Target, a glutaredoxin domain-containing protein: MVEIIMFTGDTCGKCKGAKFNLGNLPPEAKEKLNLIERNVDQDPMAKRILTEKMGLNTLPTFVIDGNYDKPLIGFEENMGKIMEVLGL

Starting nanobody (VHH): QVQLVESGGGSVQAGGSLRLSCAASGNASSLKLLGWFRQGPGKEREGVASILPKYGRTYYTDSVKGRFTISQDNAKNTIYLQMNSLKPEDTAMYFCAGLSSYTFGFLKPELYSYWGRGTQVTVSS

This is the structural model for those sequences.
């Protein structure tokens, strides 16, 4: 089981694209994935984690298995790493 | 713009082999995902095989696993479909398709942007 936190926002078009593509994962990869969405416009703690803890203002941003020290900024930029952790 | 041109279709007896080619031209280096799709008489277009050129990873629909192999020649901007142990149910128009962005919908035809005109494959009993 791989935990991925996806930081999103209400008006984030790239976040919609990322959600759509993650929804198209093959079943065996979906079984490995625990996806947690944290919308920074609806969750003030998520906003603080993104901007203060990680020092970022870019969405979507991904954190794999609680590793906040190595955030993955952008979906297309990190698709290779996401594939790797999901066995794709 | 990207143009995709298929070749290698034809008629073959059941149990035979064919090799399809798909040559990409124009801005072919922009393609992140390429694949083969097919449409049999009265059927919906379905995914057969796809490849992610950057990662060299391939995906196949279940009915062709072990019989079909997708491959690429990056120097020629060409992908291939080696079709072995052909069955009458493989009879279809085969299309090459491409996409300039990434998706995990590797075999979903509705996600692909560029399409060839198709090449007919007919497998006789």
């Amino acid at each position: 089981m791989v935990e991925i936190i996806m930081f999103t926002g209400d008006t984030c078009g790239k976040c919609k694209g990322a959600k759509f593509n993650l929804g198209n994962l093959p079943p065996e990869a979906k079984e490995k994935l625990n996806l947690i969405e944290r919308n920074v416009d609806q969750d003030p703690m998520a906003k603080r984690i993104l901007t203060e803890k990680m020092g970022l203002n870019t969405l979507p941003t991904f954190v794999i298995d609680g590793n906040y020290d190595k955030p993955l900024i952008g979906f297309e930029e990190n698709m290779g790493k996401i594939m790797e952790v999901l066995g794709l | 713009q990207v143009q995709l041109v298929e070749s290698g279709g034809g008629s073959v007896q059941a149990g035979g082999s064919l090799r399809l080619s798909c040559a990409a031209s124009g801005n072919a280096s922009s393609l992140k995902l390429l694949g083969w799709f097919r449409q049999g008489p009265g059927k919906e277009r379905e995914g057969v095989a796809s490849i992610l050129p950057k990662y060299g990873r391939t995906y196949y629909t279940d009915s062709v696993k072990g019989r079909f192999t997708i491959s690429q020649d990056n120097a020629k901007n060409t992908i291939y479909l080696q079709m072995n142990s052909l069955k009458p149910e493989d009879t279809a128009m085969y299309f090459c398709a491409g996409l300039s962005s990434y998706t995990f919908g590797f075999l979903k035809p509705e996600l692909y942007s560029y399409w060839g005109r198709g090449t007919q494959v007919t497998v006789s009993s």

The site spanned two stretches of target helix and loop, F20 to E28 and F75 to L88, mixing hydrophobic side chains with asparagines and glutamates. Numbering is sequential along each chain and follows no antibody scheme. All structures and binding effects here were predicted by computer, and none was measured. The starting nanobody, the first running best, had no reliable pose on the target.

The first design made the swaps T103G/L111D in CDR3, where neither old residue had assignable contacts. Predicted binding was reduced. The pose stayed uncertain, so contacts could not explain why.

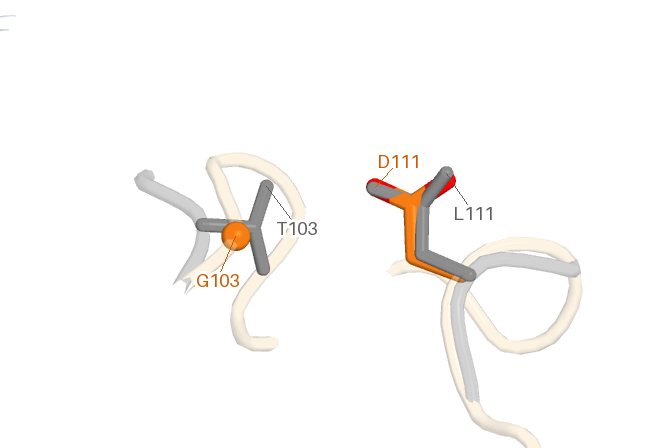
T103G/L111D, with old side chains gray and new ones orange; target residues, blue in other close-ups, are too distant to appear. These views use one predicted model apiece and draw its polar contacts as dashes; some don't hold up in repeat predictions, and the text doesn't count them.

K108R/L111V, again made on the start, exchanged two CDR3 residues without known partners for similar ones. It came out behind in the prediction, with no dependable pose to interpret.

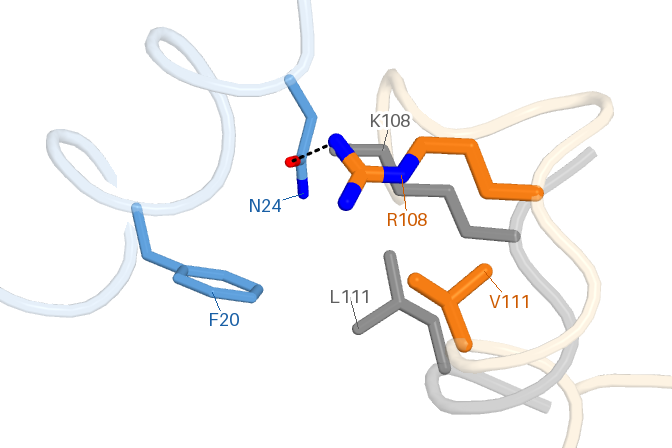
K108R/L111V beside target F20 and N24.

L99P/T103F put a proline and an aromatic ring into the still unplaced CDR3. Predicted binding was essentially unchanged. No clear pose emerged, and the start remained the running best.

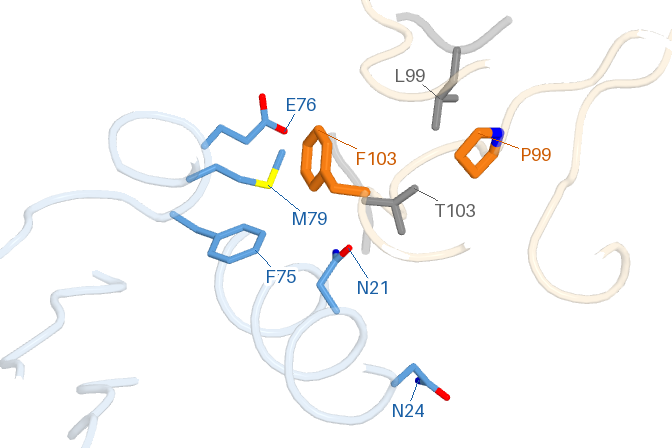
L99P/T103F with target N21, N24, F75, E76 and M79.

T103Q/F104L changed adjacent CDR3 residues, also without established contacts. Predicted affinity rose sharply, making this the running best. A defined pose appeared, in which binder L104 made a backbone hydrogen bond to target N21 and nestled among N21, L25, F75, M79 and M83. Binder Q103 only grazed target F20, N21 and N24. Covering that largely hydrophobic patch probably helped, though neither swap was tested alone.

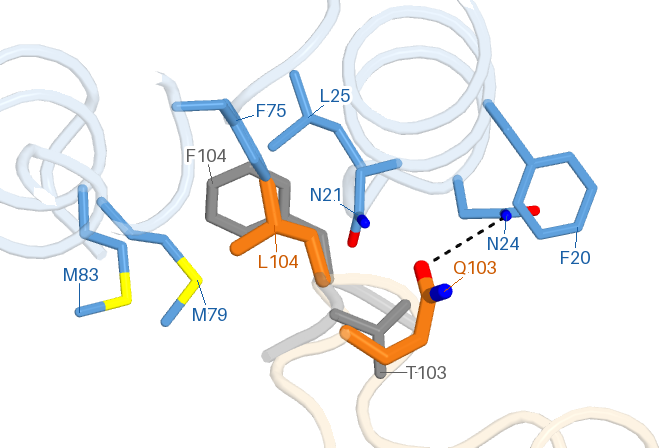
T103Q/F104L among target F20, N21, N24, L25, F75, M79 and M83.

Next in CDR3 came Y102F/G105H. Y102 had rested on target M79 and made a backbone hydrogen bond to N21, while G105 skimmed target N24. Predicted binding was greatly reduced, and the pose became uncertain. Histidine may have been too bulky for the glycine's place in the loop.

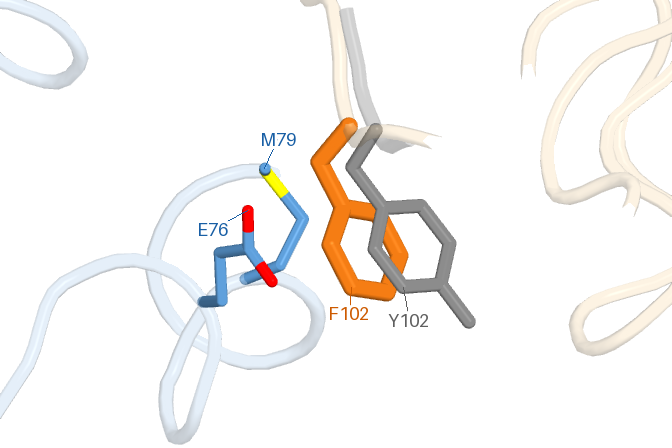
Y102F near target E76 and M79.

L52S/Y55F altered CDR2, where L52 had leaned on target M83, and Y55 on target G80 and M83. The design came out far behind in the prediction and lacked a reliable pose. Losing leucine's hydrophobic surface or tyrosine's hydroxyl could have been responsible.

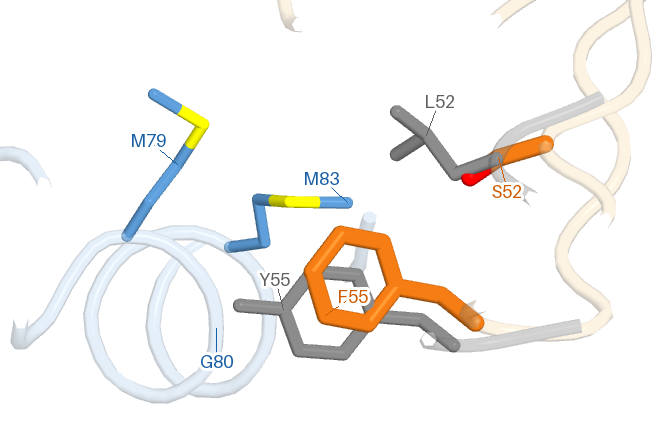
L52S/Y55F facing target M79, G80 and M83.

R57G/F106L involved both loops. R57 in CDR2 had lain against target L88 and hydrogen-bonded to its backbone, and F106 in CDR3 had covered target P26 and L88. Predicted affinity fell steeply. No trustworthy pose remained, perhaps because both swaps removed bulk around L88.

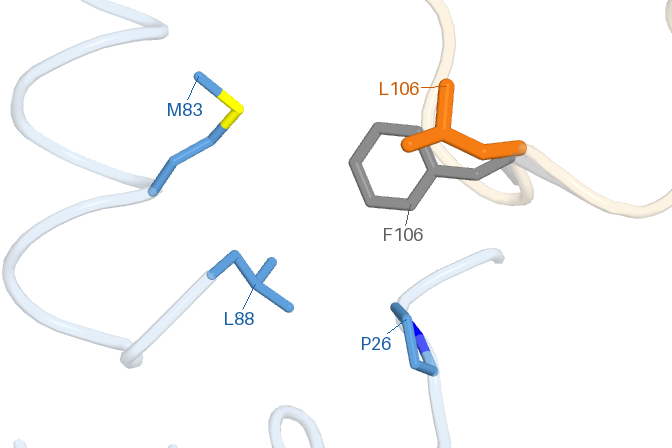
F106L beside target P26, M83 and L88.

R57Y/L104F replaced the same arginine at target L88, along with the leucine in the patch around target L25 and F75. Predicted binding was improved, and both swaps were carried forward. Y57 gave up the hydrogen bond but lay against target M83 and L88. The restored F104 kept leucine's contacts and also reached target L22 and L88, while binder F106 lost L88. The rings plausibly filled this hydrophobic surface more fully, and leucine at 104 was evidently not required for a defined pose.

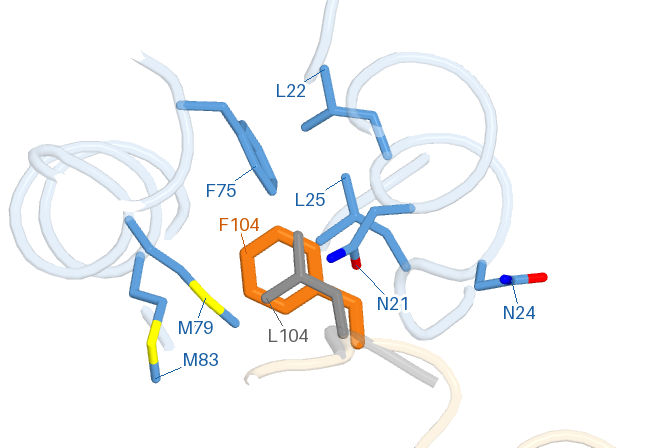
L104F surrounded by target N21, L22, L25, F75, M79 and M83.

Y59H/G105N changed a CDR2 tyrosine resting on target P26 and the glycine near target N24. Predicted binding dropped heavily, and the nanobody could no longer be placed reliably. Histidine may have covered the proline less well, or position 105 may have had little room for a side chain.

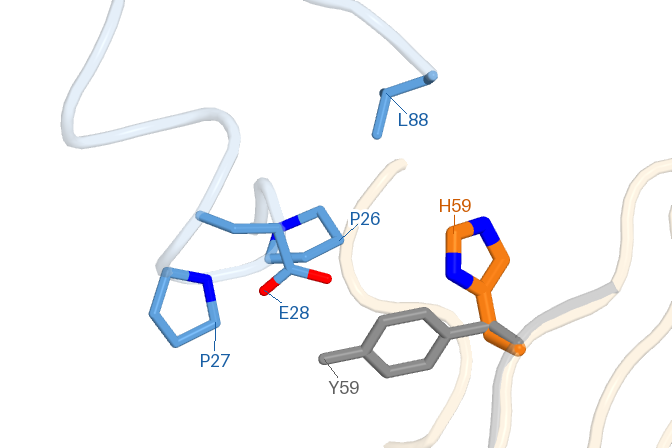
Y59H near target P26, P27, E28 and L88.

In F104Y/K108H, the old phenylalanine had occupied the hydrophobic patch, and K108 in CDR3 had touched and hydrogen-bonded to target N24. Predicted affinity fell a long way, leaving no settled pose. Burying a hydroxyl among nonpolar groups is usually costly, and histidine lacks lysine's reach, so either could have contributed.

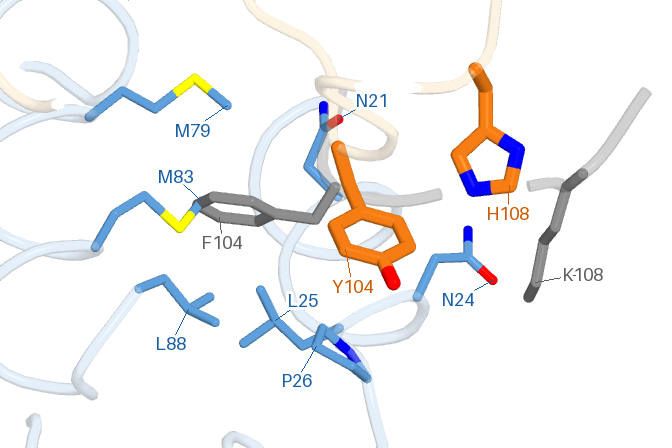
F104Y/K108H with target N21, N24, L25, M79 and M83.

L52Y/Y55R revisited the CDR2 pair lying against target M83, with Y55 also on G80. The prediction put it far behind the running best. Its pose was unresolved, possibly from crowding at 52 or a charge against nonpolar surface at 55.

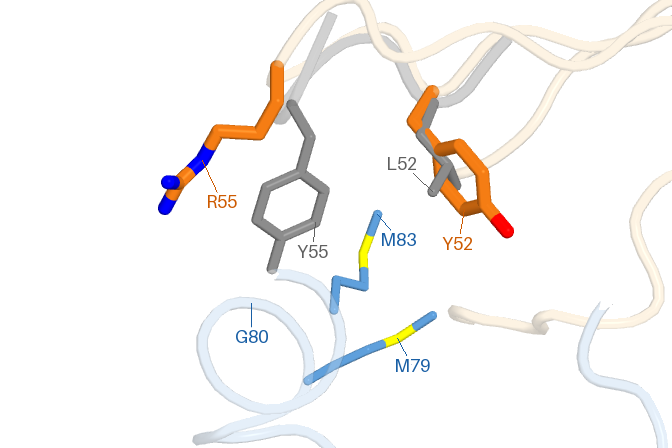
L52Y/Y55R opposite target M79, G80 and M83.

Y57Q/Y102K replaced the tyrosine on target M83 and L88 and the one contacting target N21 and M79. Predicted binding was much reduced, with no convincing placement. Flexible polar side chains were probably poor substitutes for rings beside the methionines.

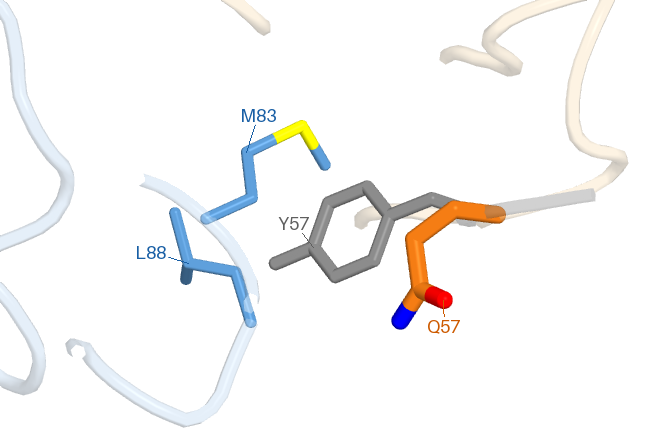
Y57Q beside target M83 and L88.

Y102F/Q103Y changed that same CDR3 tyrosine and its neighbour Q103, which by then lay against target N21 and hydrogen-bonded to N24. It came out ahead in the prediction and became the running best. The pose shifted, bringing F102 onto target F20. Y103 took over the backbone hydrogen bond to target N21, lay against E76 and M79, and hydrogen-bonded to E76.

In CDR2, Y55 moved from target G80 and M83 to M79, Y57 gained target G80, Y59 gained target L88, and L52 left target M83. Tyrosine's combination of ring and hydroxyl may have suited the mixed surface facing 103, though the gain belonged to the pair. Since Y102F was tolerated here, G105H became the likelier cause of the earlier Y102F/G105H loss.

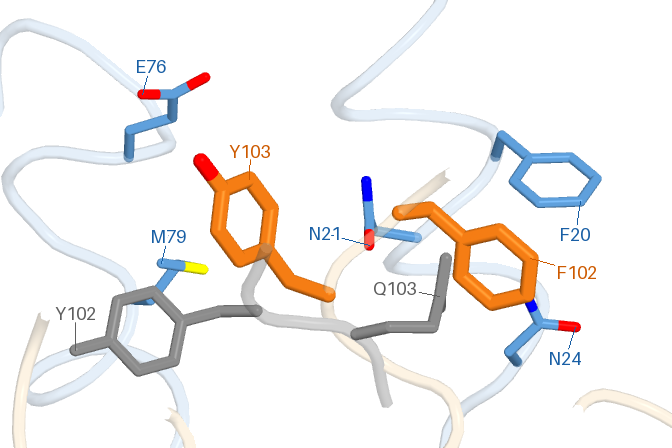
Y102F/Q103Y with target F20, N21, N24, E76 and M79.

Y59H/F102L followed. Y59 had covered target P26 and L88 and hydrogen-bonded to E28, while F102 sat on target F20. Predicted affinity fell sharply, and the pose became unreliable. Both designs containing Y59H had now fared badly, hinting that the tyrosine mattered, although each carried another swap.

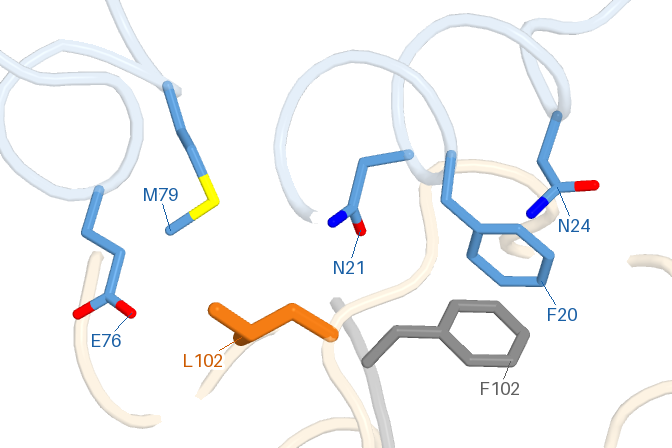
F102L near target F20, N21 and N24.

Y103R/L111H exchanged the tyrosine at target N21, E76 and M79 and a leucine that only brushed target N24. The result was a large loss of predicted binding, without a dependable pose. Arginine could in principle pair with E76, but may not have replaced the ring's fit against M79.

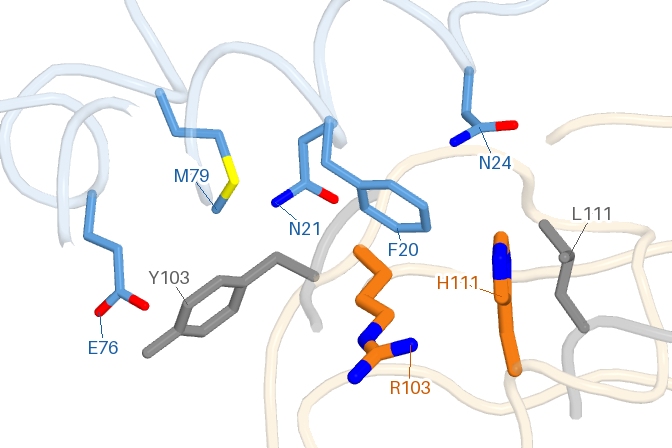
Y103R/L111H alongside target F20, N21, N24, E76 and M79.

Y55T/F102H altered the rings on target M79 and F20, respectively. Predicted binding was reduced, though a pose survived. H102 still met F20, but T55 hardly reached M79. Binder L52, K54 and Y57 picked up target M83, M79 and L88, respectively, while binder Y57, Y59 and F104 lost target G80, L88 and L22. A shorter side chain at 55 and a more polar ring at 102 may both have loosened the fit.

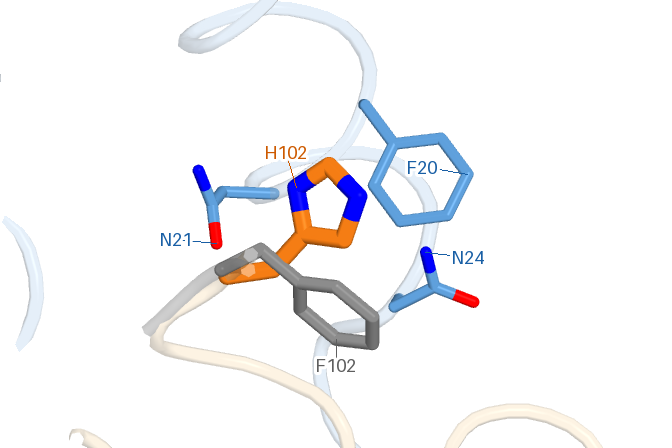
F102H beside target F20, N21 and N24.

Y103V/L111I put branched aliphatic residues in place of the tyrosine bonded to target E76 and the leucine at the edge of target N24. It finished far behind in the prediction, with its placement in doubt. Valine offered neither tyrosine's reach nor its hydroxyl, a plausible cause that was not isolated.

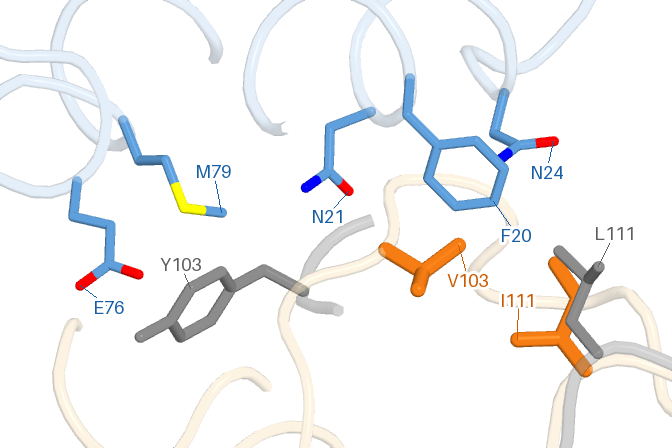
Y103V/L111I with target F20, N21, N24, E76 and M79.

Y55T/T58G changed the CDR2 ring on target M79 and a threonine that grazed target M83. Predicted affinity fell greatly. T55 only skimmed M79 and M83, and G58 made no lasting contact. Binder L52, K54 and Y57 made the same gains as in Y55T/F102H, and Y57 again left target G80. Beyond the lost ring, glycine may have made the loop too flexible.

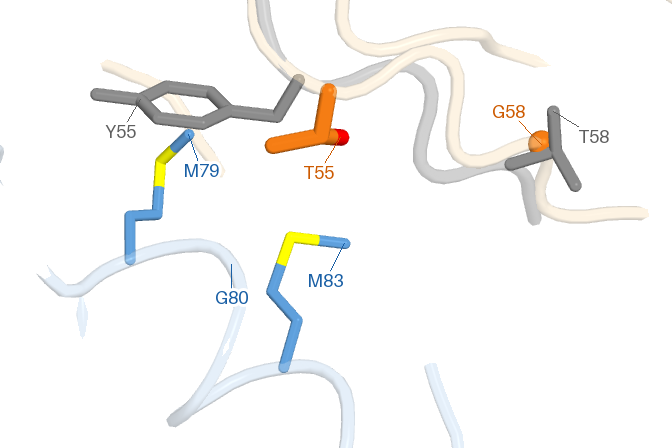
Y55T/T58G facing target M79, G80 and M83.

F106T/L111F replaced the ring spanning target N24, L25, P26 and L88, plus the leucine near N24. Predicted binding was strongly reduced, and no clear pose remained. Threonine was probably too small to cover that surface, and a ring at 111 did not compensate.

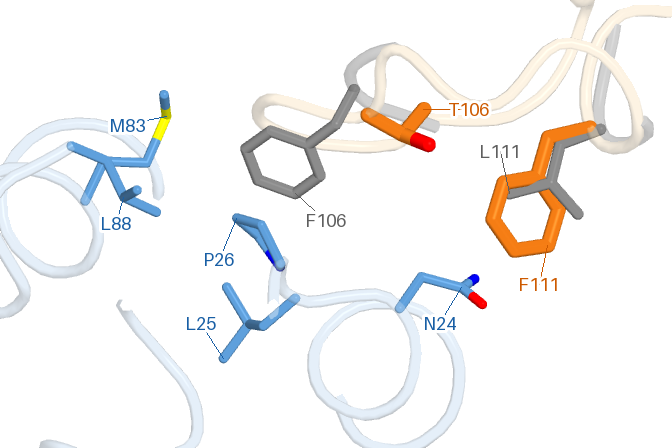
F106T/L111F near target N24, L25, P26, M83 and L88.

The best design overall came from the Y102F/Q103Y step and differed from the start by R57Y/Y102F/T103Y. Its modelled interface was confident, and its predicted binding was far better than the start's.

Final sequence: QVQLVESGGGSVQAGGSLRLSCAASGNASSLKLLGWFRQGPGKEREGVASILPKYGYTYYTDSVKGRFTISQDNAKNTIYLQMNSLKPEDTAMYFCAGLSSFYFGFLKPELYSYWGRGTQVTVSS

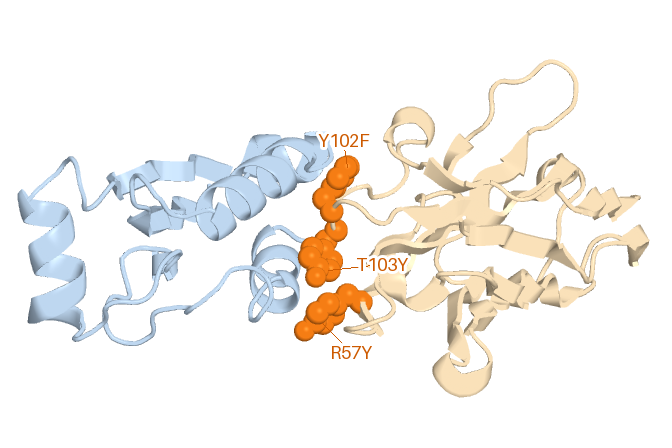
The final complex, with the target pale blue, the binder pale orange and the R57Y/Y102F/T103Y side chains as orange spheres.

For this target, the predictions favored aromatic side chains over the hydrophobic surface, supported by hydrogen bonds to nearby polar residues. In CDR3, that meant F104 among target L22, L25, F75, M79 and M83, F102 on target F20, Y103 at target E76 and M79, and F106 across target N24 to P26 and L88. Binder positions 103 and 104 made backbone hydrogen bonds to target N21, and binder K108 bonded to the backbone of target N24. In CDR2, the predictions favored tyrosine at 55 for target M79, at 57 for G80 and M83, and at 59 for P26, L88 and E28.

They disfavored designs that traded these final rings for small, charged or more polar residues, added a hydroxyl at 104, or gave G105 a side chain. Because the swaps came in pairs, each single-position preference remains an inference.